User: The target is a TusA family sulfurtransferase from Oceanospirillales.

Target sequence: MQTNIKQDIIDASGLACPLPLLKVKQWLARAEPGARLRVIADDPGSARDIPRFLAASPHQLLRETRTDNIWVGEIEAGQ

Starting nanobody, numbered sequentially: QVQLVESGGGLVQAGGSLRLSCAVSGRTSNIAHAGWFRQAPGKEREFVATISWIRGITLYADSVKGRFTISRDTAKNMVFLQMNSLKIEDTALYYCAVFLRDPRGDPYTYSATIYWGQGTQVTVSS

A model of the two together, with the target as the first chain:
């Protein structure tokens, strides 16, 4: 299987609000439509703020989970 | 750079269970997460589940939540998928995958290259 498929990852563990959301926004600004991103964040606000930002955007949250204070989401860039 | 070998597939009646295993060998020090994907005839390969390597955080496709459980053994470099309450629509070729972190990545933002096994067939009959 063969051609080098990659997934970009933002591991924002240990970063304070709003840095995880800011990194997501910066990545999305440069992403091609359809590009996939996995995000890990453990600050108190990211589990609310990242999904809320995406819901008002052309980008899609494909799946997410929250385990204690750790939020993980997979995002597909839109437009 | 890594090799993945799936096993445990087979024929099972609806409502039954199967446990898939995946042995990972080679350069395994940079696994970010591992997962299972599946492909039914005439369809695109679809996400089933992933597990982060160090912390064990799991993600599932909505269609398998509550029925499938992903796990891994980091000491033996094994990935597992316990599939319960199987449905006919679960019939597919199941692929193990590992996501190897690019060694030149930034600590916060990096890429992972996806490596695939050859797949193991799961067939669910009525």
């Amino acid at each position: 299987m063969q051609t080098n498929i990659k997934q970009d990852i933002i591991d924002a563990s240990g970063l304070a609000c709003p840095l995880p959301l800011l990194k997501v926004k910066q990545w999305l600004a440069r992403a091609e439509p359809g590009a996939r991103l996995r995000v890990i964040a453990d600050d108190p606000g990211s589990a609310r703020d990242i999904p809320r930002f995406l819901a008002a955007s052309p980008h899609q949250l494909l799946r997410e989970t929250r385990t204690d204070n750790i939020w993980v989401g997979e995002i597909e860039a839109g437009q | 750079q890594v090799q993945l070998v799936e096993s445990g597939g087979g024929l099972v009646q609806a409502g039954g269970s199967l446990r898939l295993s995946c042995a990972v060998s080679g350069r395994t020090s940079n696994i970010a997460h591992a997962g299972w994907f599946r492909q039914a005839p005439g369809k695109e390969r679809e996400f089933v589940a992933t597990i982060s390597w160090i912390r064990g955080i799991t993600l599932y496709a909505d269609s398998v939540k509550g029925r499938f459980t992903i796990s891994r053994d980091t000491a033996k470099n094994m990935v597992f998928l316990q599939m319960n309450s199987l449905k006919i629509e679960d019939t597919a070729l199941y692929y193990c995958a590992v996501f190897l972190r690019d060694p030149r990545g930034d600590p916060y933002t990096y890429s992972a290259t996806i490596y695939w096994g050859q797949g193991t067939q799961v067939t669910v009959s009525s």

Advisor: All structures and binding effects here come from computational prediction, not measurement.

User: What do H33E and T58P do?

Advisor: Predicted affinity falls sharply. In CDR1, His33 hydrogen-bonds to target Gln7 and rests against Arg38; Glu33 gives up that bond but forms a salt bridge with Arg38. Position 58 stays peripheral. The contacts don't explain the drop, though proline may strain CDR2.

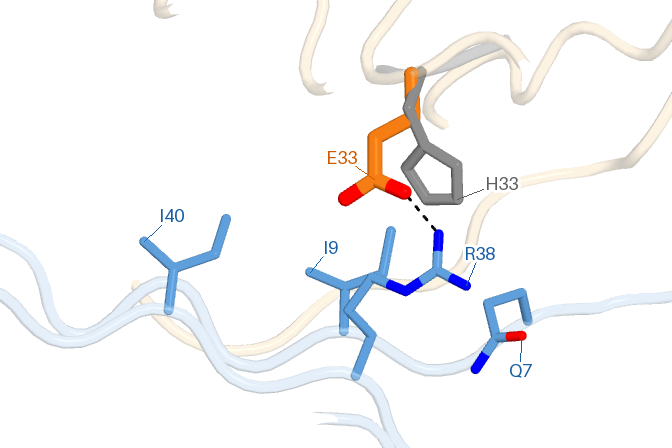
H33E near target Gln7 and Arg38, with the old side chain gray, the new one orange and target residues blue. The close-ups each come from a single predicted structure, whose polar contacts are dashed; the text follows the consensus of the predictions, so the two can differ.

User: How about S52L with T109F?

Advisor: Predicted affinity is essentially unchanged, so the starting design remains the reference. In CDR2, Leu52 reaches target Ile40, where serine made no stable contact. In CDR3, Phe109 trades threonine's contact with target Ile10 for Asp8 and Trp27.

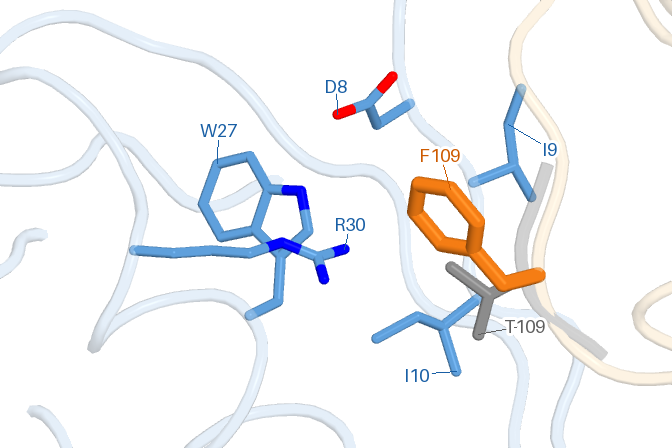
T109F beside target Asp8, Ile10 and Trp27.

User: And L59I with Y108F?

Advisor: This candidate is a much poorer predicted binder, with no reliable placement on the target. CDR2's Leu59 lies across target Arg63, Glu64, Thr65 and Val72, while CDR3's Tyr108 touches Leu15 and Lys23 and pairs its backbone with Asp11. Isoleucine's different branching or the missing hydroxyl could be responsible.

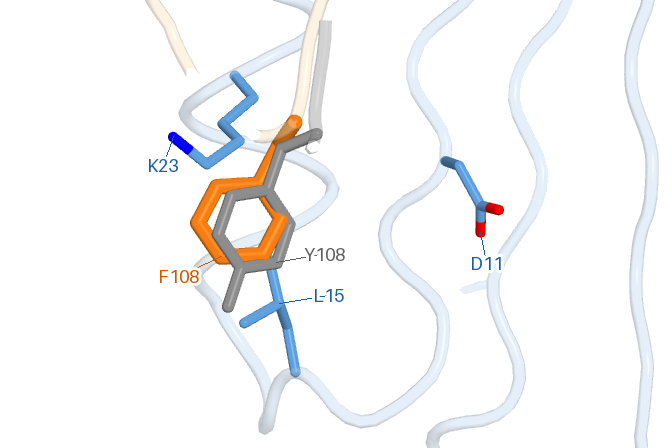
Y108F near target Asp11, Leu15 and Lys23.

User: What happens with I57F and S111Y?

Advisor: They are expected to reduce affinity greatly, and the binding mode becomes uncertain. Ile57 in CDR2 nestles against target Ile70 and Val72, and Ser111 in CDR3 hydrogen-bonds to Asp8. Aromatic rings may be too bulky at either site.

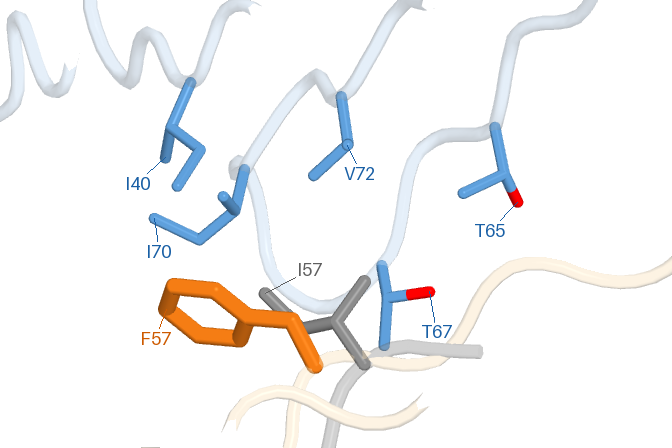
I57F beside target Ile70 and Val72.

User: What about H33E with F99L?

Advisor: Predicted affinity drops steeply, leaving no dependable model of the complex. His33 and CDR3's Phe99 both contact target Gln7, so replacing both may leave it poorly supported.

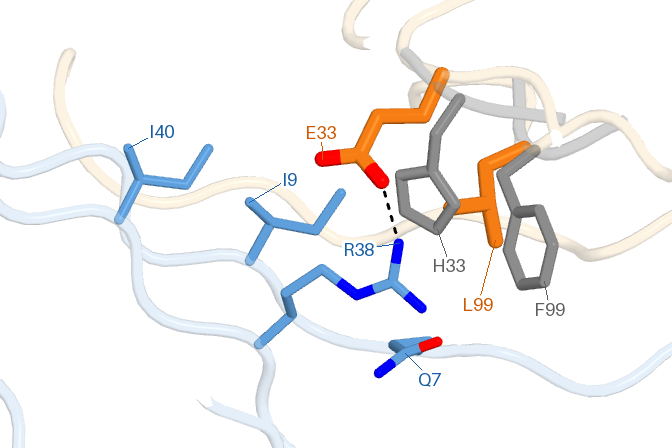
H33E and F99L around target Gln7 and Arg38.

User: And Y110Q with S111R?

Advisor: The result is a far poorer predicted binder that finds no convincing position. Tyr110 lies against target Ile9 and pairs with its backbone, next to Ser111's bond to Asp8. Long polar replacements may unsettle this stretch of CDR3.

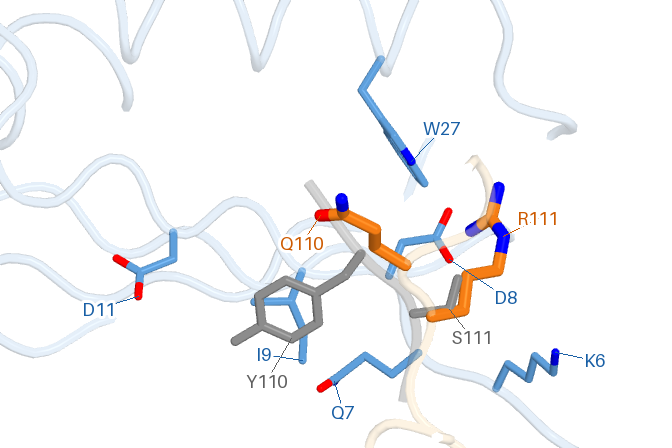
Y110Q and S111R, overlaid on the reference pose, near target Asp8 and Ile9.

User: What if H33E is paired with S52L?

Advisor: Predicted affinity rises, and this becomes the reference. Glu33 exchanges histidine's bond to target Gln7 for a salt bridge with Arg38, and Leu52, unlike serine, covers hydrophobic Ile40 and Val72. The binder's Leu59 also gains contact with Arg38. Charge pairing beside buried nonpolar surface plausibly helps, although neither mutation improved the prediction with its earlier partners.

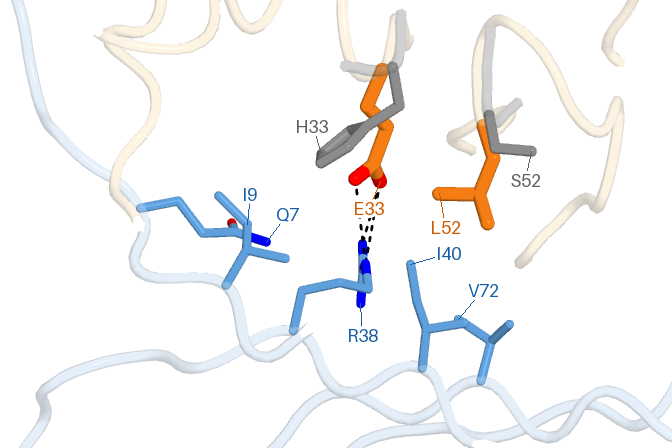
H33E and S52L near target Arg38, Ile40 and Val72.

User: How do Y108W and T109F fare?

Advisor: They are expected to enhance affinity, and both join the reference. Trp108 keeps the backbone bond to target Asp11 and the contact with Lys23, but leaves Leu15. Thr109 only grazed target Ile9 and Ile10, whereas Phe109 meets Asp8, Ile10 and Trp27. The larger rings may outweigh what disappears: binder Thr50 and Leu59 lose target Arg38, and binder Asp102 loses its salt bridge with Lys6.

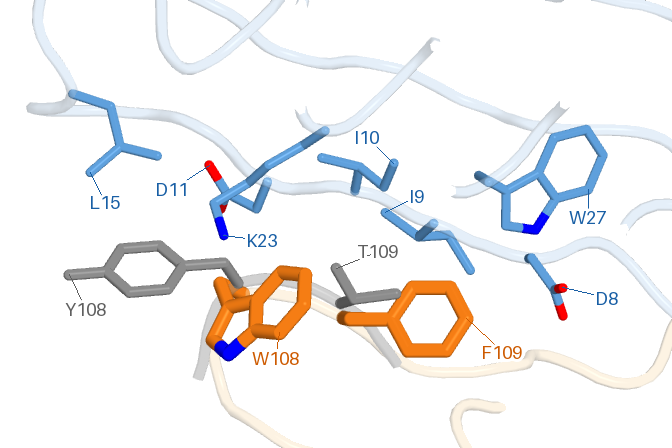
Y108W and T109F near target Ile10, Lys23 and Trp27.

User: What do D102Y and D106E do?

Advisor: This candidate is a better predicted binder and takes over as the reference. Tyr102 hydrogen-bonds to target Lys6, which Asp102 no longer held, while position 106 makes no lasting contact either way. The binder's Arg104 gains a salt bridge with target Asp8, perhaps because removing a nearby negative charge frees it.

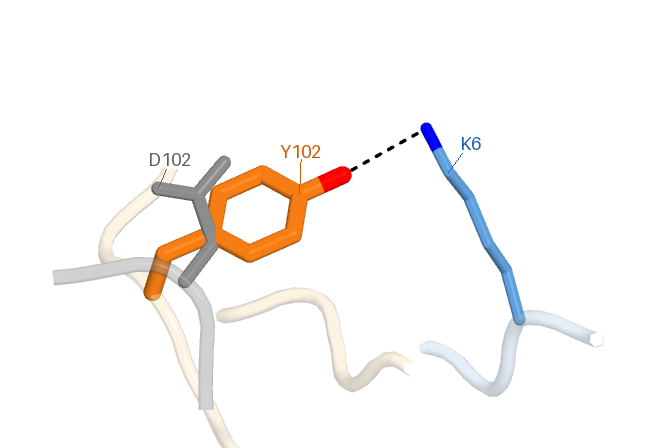
D102Y beside target Lys6.

User: And Y102V with S111V?

Advisor: Predicted affinity falls a long way. Val102 loses the hydrogen bond to target Lys6, and Val111 touches Lys6 but has no hydroxyl for Asp8. Binder Arg104 also releases Asp8, and Leu52 slips off target Val72. The lost polar bonds probably outweigh the few new contacts.

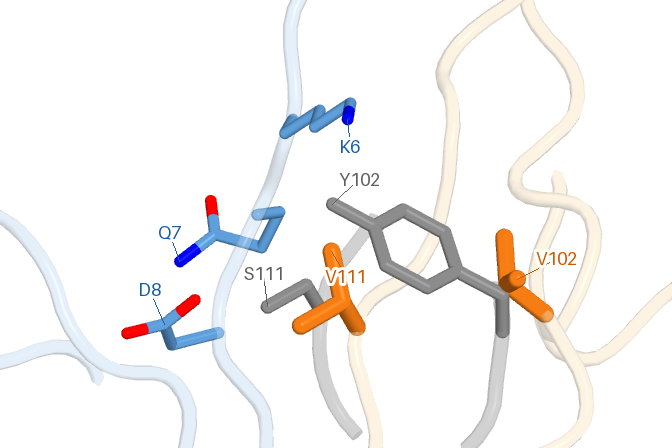
S111V and Y102V near target Lys6 and Asp8.

User: What about L59F and Y115L?

Advisor: A large reduction in affinity is expected, with no trustworthy docking. Tyr115 in CDR3 only skims target Met1 and Gln2, so a ring crowding Leu59's site is the likelier cause, though the two mutations aren't separated.

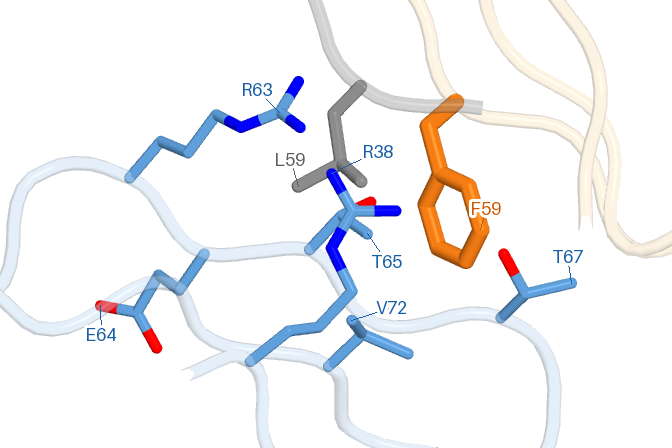
L59F near target Arg63, Thr65 and Val72.

User: How about A112Y with T113W?

Advisor: The pair makes a much poorer predicted binder. Tyr112 retains alanine's backbone bond to target Gln7 and adds contacts with Gln7 and Ile9, but binder Phe99 loses Gln7, possibly displaced. Position 113 goes from brushing target Asn4, Ile5 and Lys6 to brushing Thr3, so tryptophan finds little to hold.

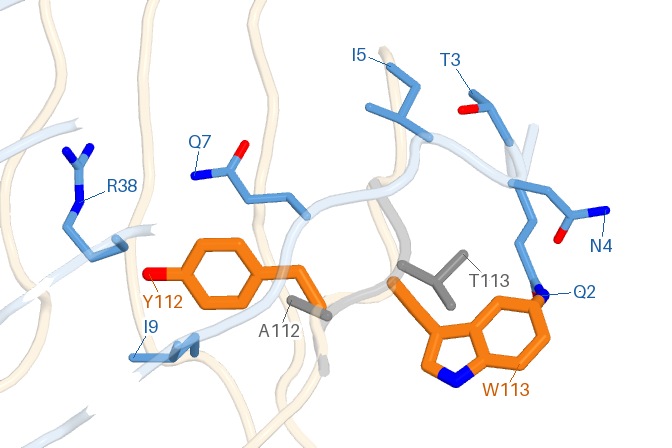
A112Y and T113W along target Thr3 to Ile9.

User: And T50V with R104L?

Advisor: Predicted affinity declines markedly. CDR2's position 50 has only a glancing contact with target Arg38 either way, while Leu104 forfeits arginine's salt bridge with Asp8. That bridge is the clearest loss, although threonine's hydroxyl may also matter.

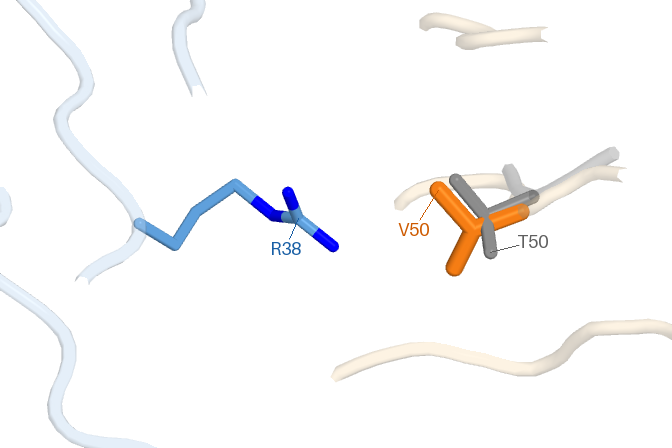
T50V beside target Arg38.

User: What happens with E33D and W108G?

Advisor: They are expected to reduce affinity substantially. Asp33 preserves the salt bridge with target Arg38, and Gly108 keeps the backbone bond to Asp11. However, tryptophan's contacts with target Ile10 and Lys23 vanish, suggesting that backbone pairing alone is insufficient here.

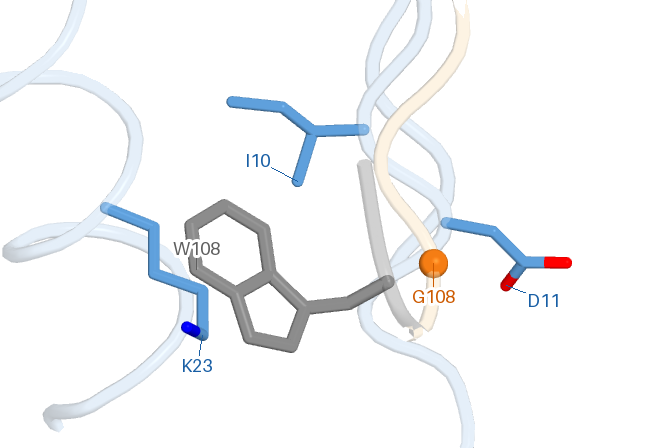
W108G near target Ile10, Asp11 and Lys23.

User: What about T50E with L59K?

Advisor: Predicted affinity plunges, and the complex has no well-defined arrangement. Glu50 could in principle pair with target Arg38, which threonine scarcely reaches, and Lys59 with Glu64. But burying charges may be costly, and lysine removes leucine's nonpolar fit against target Val72.

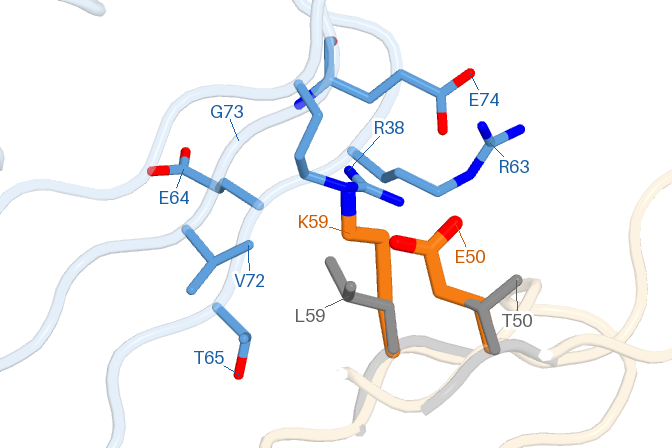
L59K and T50E, overlaid on the reference pose, near target Arg38, Glu64 and Val72.

User: And L59P with F109L?

Advisor: This is a far poorer predicted binder. Of Leu59's target partners, Pro59 keeps only Thr65. Leu109 loses phenylalanine's hold on target Asp8 and Trp27, and binder Ser111 loses its bond to Asp8. A new salt bridge from binder Arg101 to target Asp11 apparently cannot compensate.

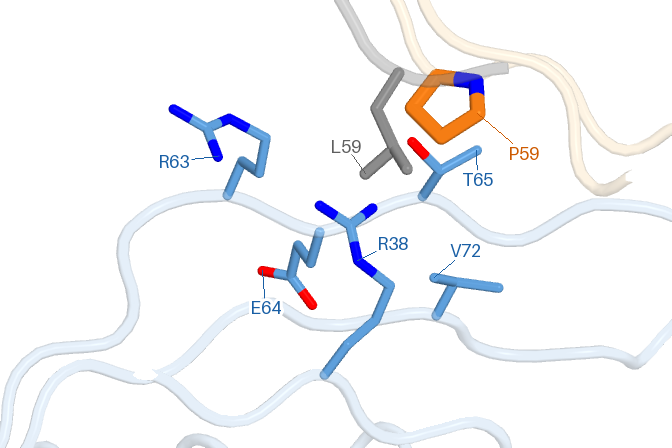
L59P near target Arg63, Thr65 and Val72.

User: Which design is best overall?

Advisor: The reference carrying H33E, S52L, D102Y, D106E, Y108W and T109F is a far better predicted binder than the starting design, and its interface is modelled with confidence.

Final sequence: QVQLVESGGGLVQAGGSLRLSCAVSGRTSNIAEAGWFRQAPGKEREFVATILWIRGITLYADSVKGRFTISRDTAKNMVFLQMNSLKIEDTALYYCAVFLRYPRGEPWFYSATIYWGQGTQVTVSS

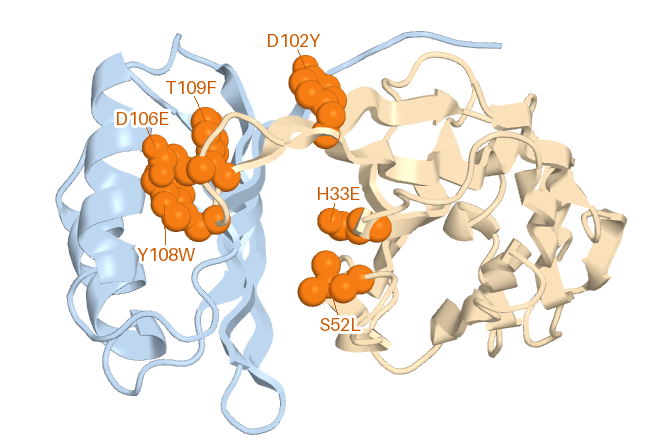
The final complex, with the target pale blue, the binder pale orange and mutated side chains as orange spheres.

User: What does this target want from a binder?

Advisor: The predictions favor a CDR3 that runs alongside the target's N-terminal strand, with binder residues 108, 110, 112 and 114 bonding backbone to backbone with target Asp11, Ile9, Gln7 and Ile5. They favor aromatics at 108 for target Ile10 and Lys23, at 109 for Trp27, at 110 for Ile9 and at 99 for Gln7, with small Ser111 and Ala112 alongside.

In CDR2, they favor aliphatic Leu52, Ile57 and Leu59 over the patch formed by target Ile40, Thr65, Ile70 and Val72. Polar partners complete the modelled interface: binder Glu33 for target Arg38, Tyr102 for Lys6, Arg55 for Asp11, and Arg104 and Ser111 for Asp8.

They disfavor candidates that replace Leu59, put proline in CDR2, enlarge positions 111 to 113, strip the rings from 108 or 109, or remove Asp8's partners. Because mutations come in pairs, these single-position preferences remain inferences.